The target is a ChsH2 C-terminal OB-fold domain-containing protein from Betaproteobacteria, possibly just one domain of it: MYVAPYPLWSPEPDAGLLASRAADTGELIFPAFPDASPLAARHAPVALPSIGEVYSFTVIHPTAKSGLAPYALGYVDLPGPVRIFGRLQGKARPAIGERYRAVPDEQFGYVFEAVEGASA

Our starting point is an 83-residue minibinder: SSSAIALLIEQILSLIAILRAERRKNGMPEEEFTERLEKLKKKGMKKARELGISDEEFEKIFSELLEEPGDYQVEYEAPEALQ

This is the structural model for those sequences.
Amino acid sequence: MYVAPYPLWSPEPDAGLLASRAADTGELIFPAFPDASPLAARHAPVALPSIGEVYSFTVIHPTAKSGLAPYALGYVDLPGPVRIFGRLQGKARPAIGERYRAVPDEQFGYVFEAVEGASA
Amino acid sequence: SSSAIALLIEQILSLIAILRAERRKNGMPEEEFTERLEKLKKKGMKKARELGISDEEFEKIFSELLEEPGDYQVEYEAPEALQ
């Protein structure tokens, strides 16, 4: 697993993906800047809320000879706002506006899992 | 093979697949297709540098993704953009 100077995840009890917030504009940037970046001095780390809404998605259907099942990739809008790309798991097919939760993943660092049954 | 590199590769693959699907559906001119690919490559290269990937190494990765058959079936949905 690749590990940046800051982890992708906040270490707090309410862990979330880690972004950098610009001191002057309040704009959020994901992933967070490493400490060595010249921009780090003008930004503060912020743990993002973990639940967002699907903005867009692509379902990839691998060739039949691969034997692999279809999988979904897409962008999720987390409050902030910030739009984050990742795998969308937990449902066969996502829908725009559907709620997904960022969760840790050993291969990708994070994925988004469907929040079924959750109210908007 | 870090998590961040794997995600970048999947992001680029997804965007190339979408661009190809749009070209097939709308008959995008070759010049526009090439321009949009170059913009995607430049954005990807900037992200790759943050991950420690050299420009040369990234160009090889990008070229390999373009050489993969563009006949993956994709289902793509996004909010409609106004013309």
């Amino acid at each position: 697993m690749y590990v940046a100077p800051y982890p992708l995840w906040s270490p707090e009890p309410d862990a979330g993906l880690l972004a950098s917030r610009a001191a002057d504009t309040g704009e959020l940037i994901f992933p967070a800047f490493p400490d060595a970046s010249p921009l780090a001095a003008r930004h503060a780390p912020v743990a993002l809320p973990s639940i967002g809404e699907v903005y867009s998605f692509t379902v990839i259907h691998p060739t039949a000879k691969s034997g692999l099942a279809p999988y979904a990739l897409g962008y999720v809008d987390l409050p902030g706002p910030v739009r984050i790309f990742g795998r969308l798991q937990g449902k066969a097919r996502p829908a725009i506006g559907e709620r997904y939760r960022a969760v840790p993943d050993e291969q990708f660092g994070y994925v988004f899992e469907a929040v079924e049954g959750a109210s908007a | 093979s870090s998590s961040a590199i794997a995600l970048l590769i999947e992001q680029i693959l997804s965007l190339i697949a979408i661009l190809r699907a749009e070209r097939r559906k709308n008959g995008m001119p070759e010049e526009e297709f090439t321009e949009r690919l170059e913009k995607l490559k430049k954005k990807g290269m900037k992200k790759a540098r943050e991950l420690g990937i050299s420009d040369e190494e990234f160009e090889k990765i990008f070229s390999e993704l373009l050489e993969e058959p563009g006949d993956y079936q994709v289902e793509y949905e996004a909010p409609e953009a106004l013309q």

The site has two parts. The binder's first helix lies against target F85, F108 and Y110, with polar links to Y75 and R87. The binder's strand pairs with the target strand running through F57, V59 and H61, near R93. Every structure and binding effect here is predicted, not measured. We compare each mutant with the parent, the best design so far.

## Mutant 1: S2->F/E10->R

Binder S2 has no steady contact, while E10, in the first helix, forms a salt bridge with target R87 and rests on F108. The mutant is less likely to bind, by the model, and its position on the target becomes uncertain. Arginine may repel R87, though we cannot separate the two mutations.

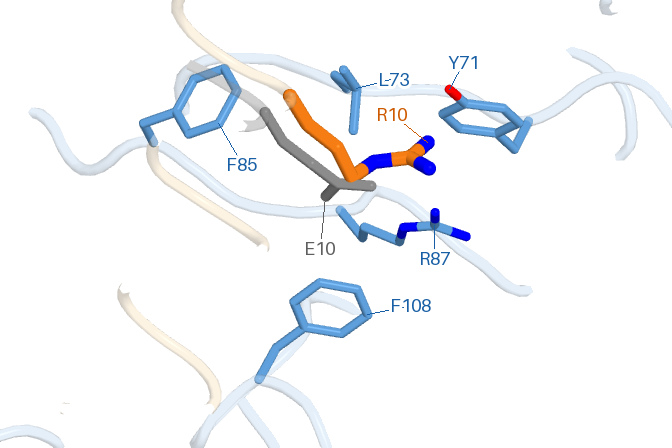
E10->R, overlaid on the parent's pose near target R87 and F108, with the old side chain gray, the new orange and target residues blue. Dashes in these pictures mark polar contacts in a single prediction; the description keeps to bonds found in a majority of the models.

## Mutant 2: E50->D/Y72->E

Binder E50, in the second helix, makes no lasting contact, and loop residue Y72 leans on target I60. Predicted affinity is about the same. E72 only grazes target H61, binder V74 leaves T58, and E77 picks up I96. The ring at 72 seems dispensable here.

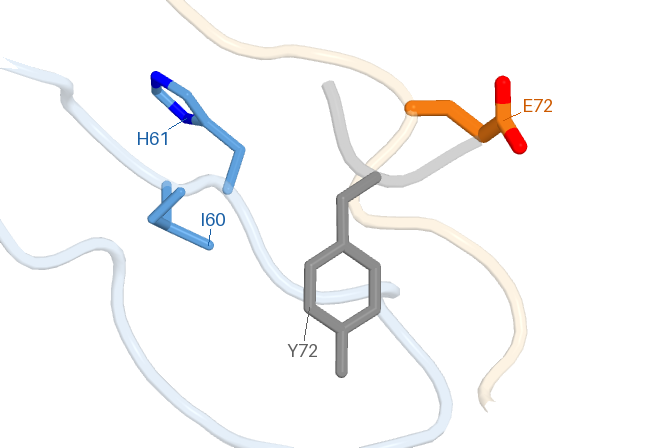
Y72->E beside target I60 and H61.

## Mutant 3: Q11->L/Q73->E

In the first helix, Q11 hydrogen-bonds to target Y75 and touches F85. In the strand, Q73 lies against target H61 and pairs with its backbone. Predicted binding hardly moves. L11 keeps F85 but loses the hydrogen bond, and E73 keeps only the backbone pairing. A new contact between binder L51 and target P31 may compensate.

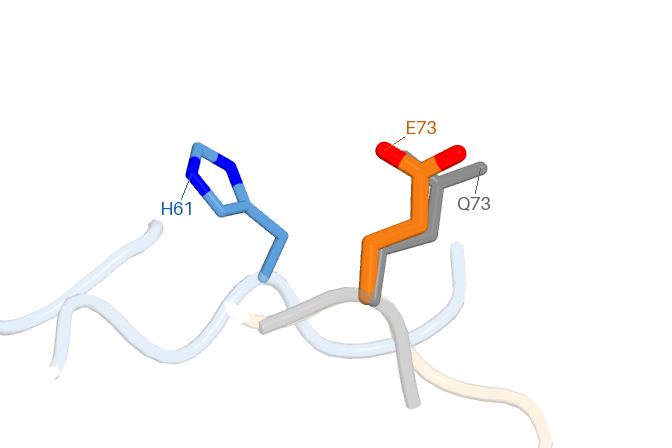
Q73->E beside target H61.

## Mutant 4: E10->N

We return to the glutamate that meets target R87 and F108. Asparagine here is predicted to weaken binding, and the model finds no reliable placement. Simply removing the charge, with nothing positive added, appears costly, suggesting that the salt bridge anchors the helix.

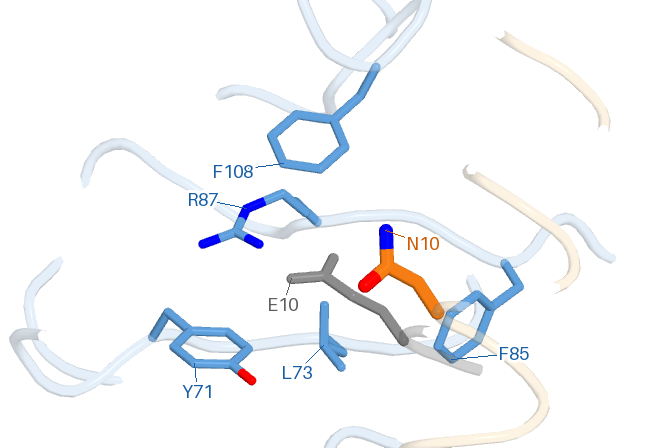
E10->N near target F85, R87 and F108.

## Mutant 5: A4->L

Binder A4, early in the first helix, has no consistent target partner. With leucine, the design is predicted to bind more tightly. L4 reaches target Y6, L8 and P31, probably burying a nonpolar patch that alanine is too short to cover. This becomes the parent.

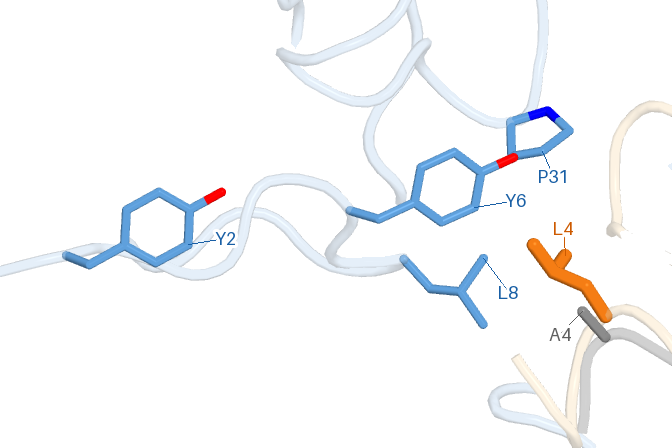
A4->L among target Y6, L8 and P31.

## Mutant 6: Q11->E

This time we change only the glutamine touching target Y75 and F85. Predicted affinity is higher, and we keep E11. It retains both contacts and now also packs against Y75, although binder S14 loses T58 and F85. A carboxylate may be the better partner for the tyrosine hydroxyl.

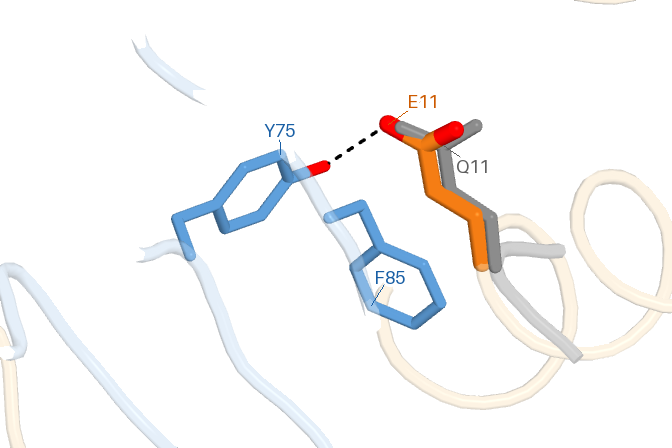
Q11->E with target Y75 and F85.

## Mutant 7: L51->K/Q73->L

In this parent, second-helix L51 rests on target Y6, and Q73 pairs with the H61 backbone. The model sees little difference in binding. K51 scarcely reaches Y6 and binder L4 loses target L8, while the new leucine packs against H61 and binder L13 meets I60. Gains and losses may cancel.

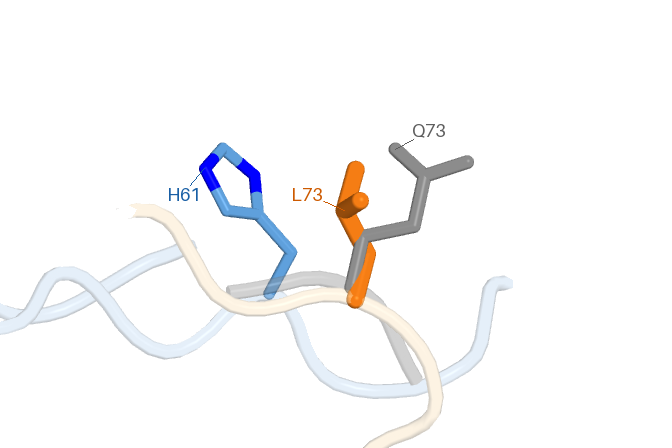
Q73->L beside target H61.

## Mutant 8: L4->N

Binder L4 covers target Y6, L8 and P31. With asparagine, the design is predicted to bind more weakly. N4 merely brushes L8, supporting the idea that this patch favors a sizeable hydrophobic side chain.

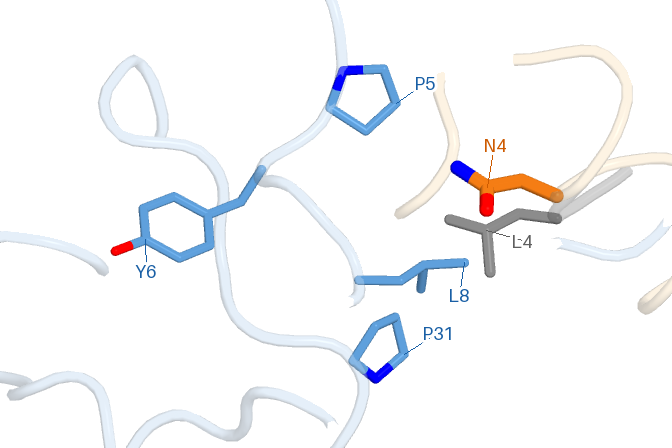
L4->N among target Y6, L8 and P31.

## Mutant 9: L82->I

L82, in the binder's tail, sits against target Y55. Predicted affinity is essentially unchanged. I82 gives up Y55 and just skims S56, so this peripheral contact probably contributes little.

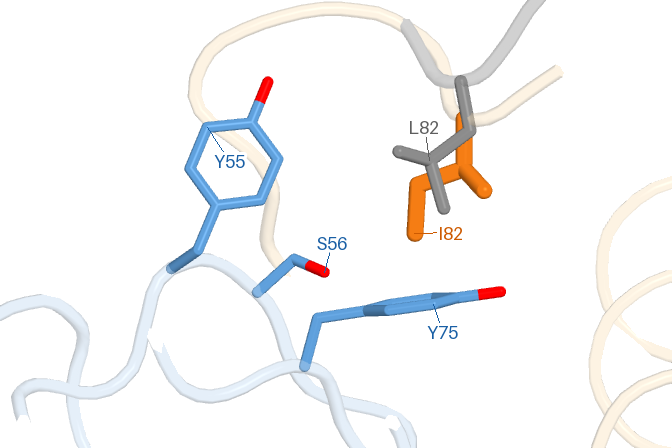
L82->I near target Y55 and S56.

## Mutant 10: E11->D

Binder E11 hydrogen-bonds to target Y75 and packs against both Y75 and F85. Shortening it by one carbon is predicted to weaken binding sharply. D11 keeps the hydrogen bond and F85 but loses the packing against Y75. Charge alone is apparently not enough, and the shorter reach may strain the fit.

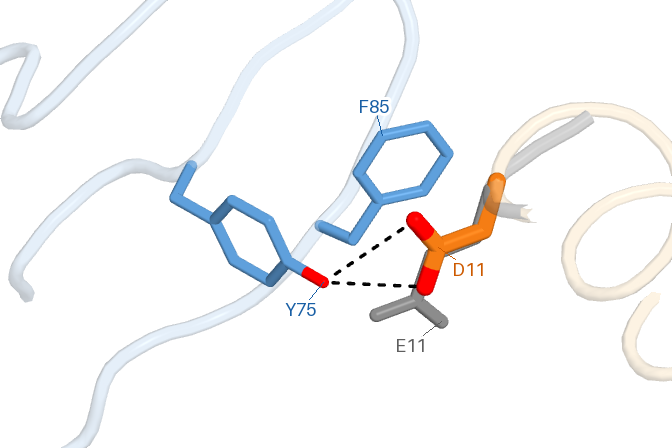
E11->D with target Y75 and F85.

## Mutant 11: P79->E

P79, just past the binder's strand, contacts target Y55. The mutant is about as likely to bind, by the model. E79 only lightly touches Y55 and I96, again suggesting that little depends on Y55.

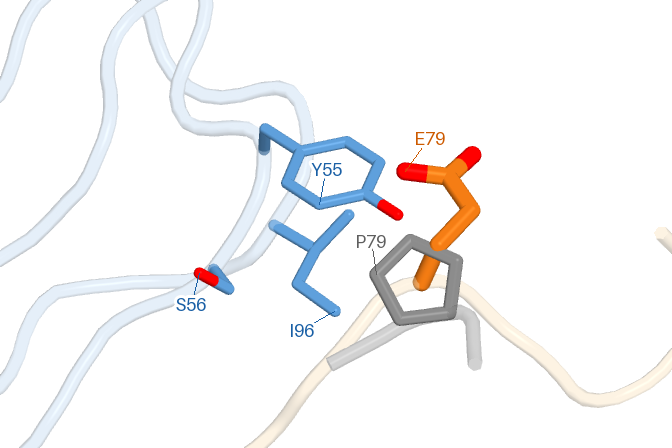
P79->E near target Y55 and I96.

## Mutant 12: E10->D/E50->R

Binder E10 now touches target L73 and F108 while bridging to R87, and E50 has a backbone hydrogen bond to target Y6. Together, the mutations are predicted to strengthen binding, and both carry forward. D10 keeps R87 and L73 but trades F108 for F85, while R50 retains the backbone bond. The shorter acid may seat the helix better, but neither mutation is tested alone.

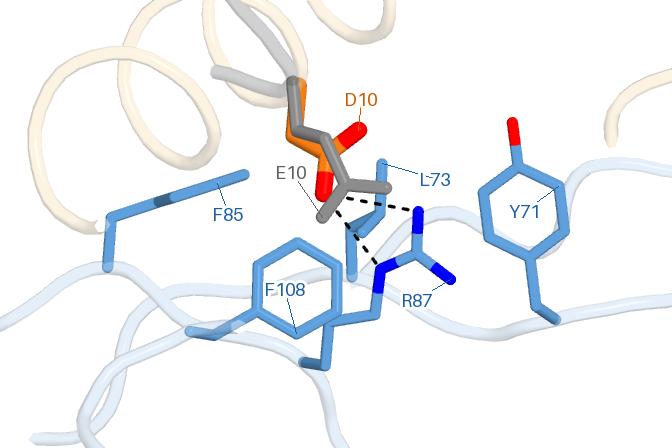
E10->D near target L73, F85, R87 and F108.

## Mutant 13: Q73->N/Y76->L

Both residues lie in the binder's strand, where Q73 pairs with target H61 and Y76 rests on T58. Predicted affinity is much lower. Yet both contacts survive, and binder S14 regains F85, so the contacts do not explain the drop. Asparagine and leucine generally favor strands less than tyrosine does, which could matter.

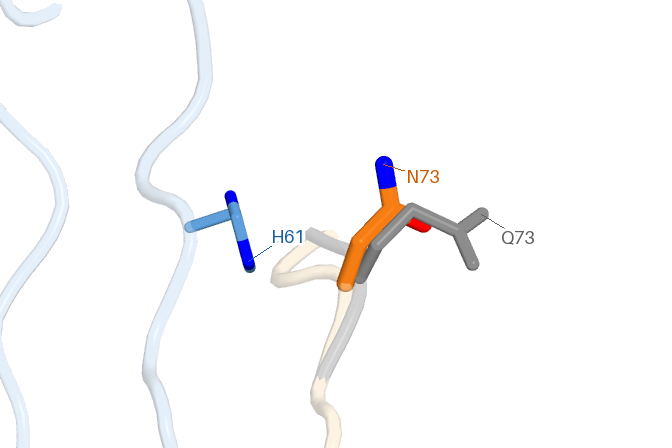
Q73->N beside target H61.

## Mutant 14: L7->V

L7, in the first helix, lies against target F108 and Y110. The valine mutant is more likely to bind, by the model, and becomes the parent. V7 keeps both rings and adds F85, while binder D10 shifts from F85 to F108. A compact side chain may nestle better among these aromatics.

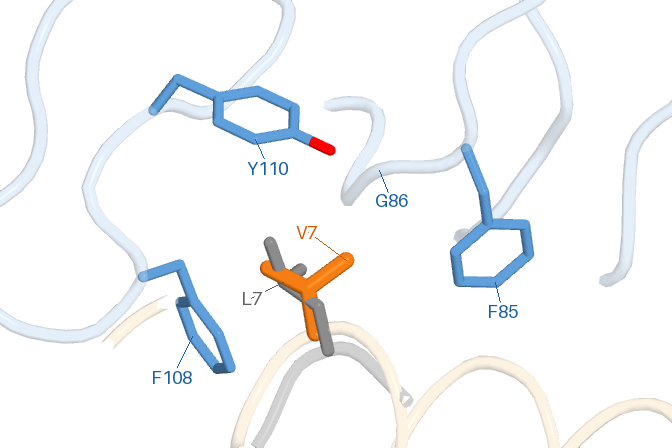
L7->V among target F85, F108 and Y110.

## Mutant 15: Y76->L/P79->Y

Binder Y76 contacts target T58, and P79 contacts Y55. This pair is predicted to bind more weakly. L76 loses steady contact, Y79 settles on target F57, and binder E77 loses its backbone bond to F57. The helix shifts contacts too, with V7 leaving F85 and D10 leaving F108. The strand pairing may be fraying. Y76->L is a suspect, shared with mutant 13, but is never isolated.

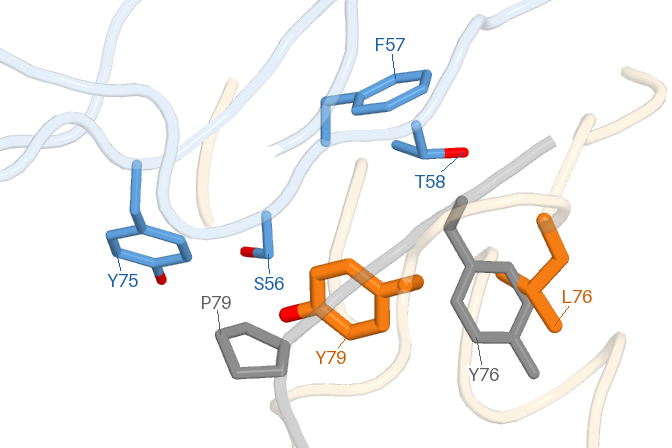
Y76->L/P79->Y near target F57 and T58, with the parent overlaid on the new pose.

## Mutant 16: S3->P

Binder S3 touches target F108 at the start of the first helix. Predicted binding stays roughly level. P3 keeps F108 and adds G109, while binder L4 picks up Y6. Proline is often tolerated in a helix's first turn, which may be why it costs nothing evident.

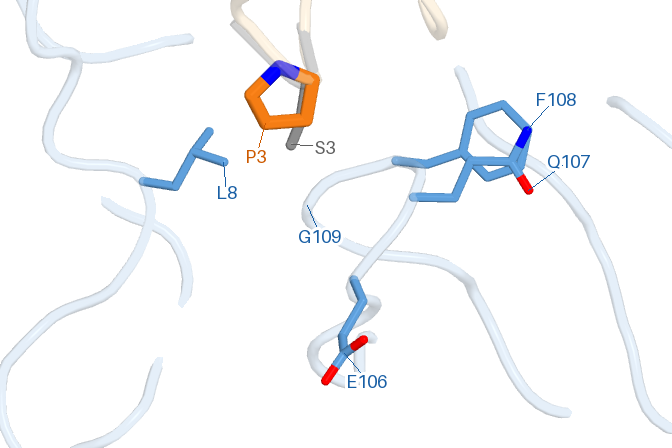
S3->P near target F108 and G109.

## Mutant 17: E75->D

In the strand, binder E75 pairs with the backbone of target V59, lies against H61 and forms a salt bridge with R93. Predicted affinity is similar with aspartate. D75 loses H61 but preserves the pairing and the salt bridge, which are probably the more useful contacts.

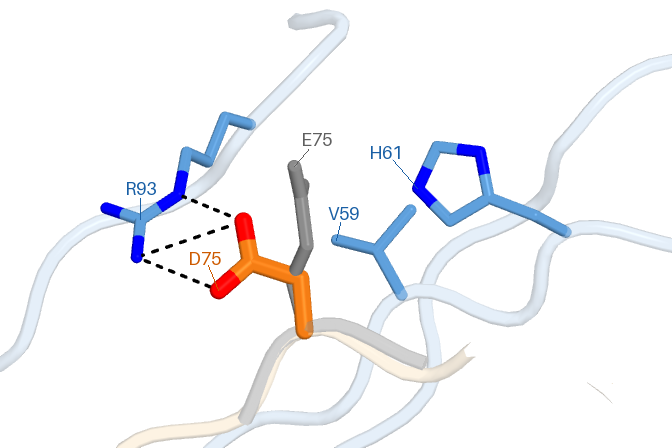
E75->D with target V59, H61 and R93.

## What the target wants

The best design is mutant 14, carrying A4->L/L7->V/E10->D/Q11->E/E50->R: SSSLIAVLIDEILSLIAILRAERRKNGMPEEEFTERLEKLKKKGMKKARRLGISDEEFEKIFSELLEEPGDYQVEYEAPEALQ

Its modelled interface is confident, and its predicted affinity is much higher than at the start.

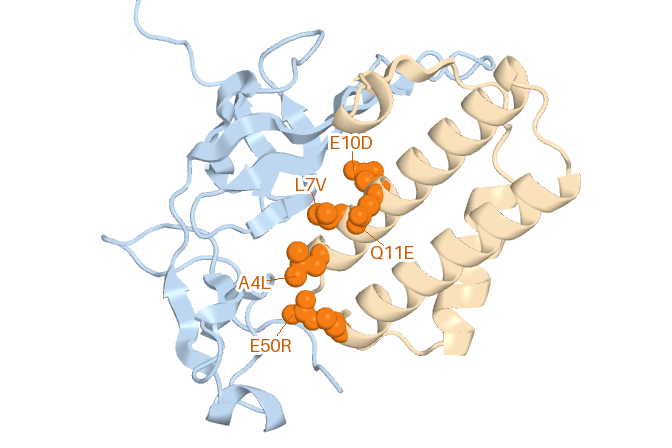
The final complex, with the target pale blue, the binder pale orange and the mutated side chains as orange spheres.

Along the first helix, the predictions favor leucine at binder position 4 against target L8 and P31, and a compact valine at 7 among F85, F108 and Y110. They favor an acid at 10 for target R87, and full-length glutamate at 11 for Y75. The aspartate at 10 comes paired with R50, which in the final model hydrogen-bonds to the backbone of target F30 and P31.

Along the strand, the favored designs keep backbone pairing from binder 73, 75 and 77 to target H61, V59 and F57. Acids at 75 and 77 meet R93, and Y76 rests on T58. Binder positions 3, 72, 79 and 82 look more forgiving, each accepting a substitution with little predicted effect.

The predictions argue against asparagine at 4, losing the negative charge at 10, and shortening the acid at 11. They also urge caution in replacing Y76, since both mutants that do so have lower predicted affinity.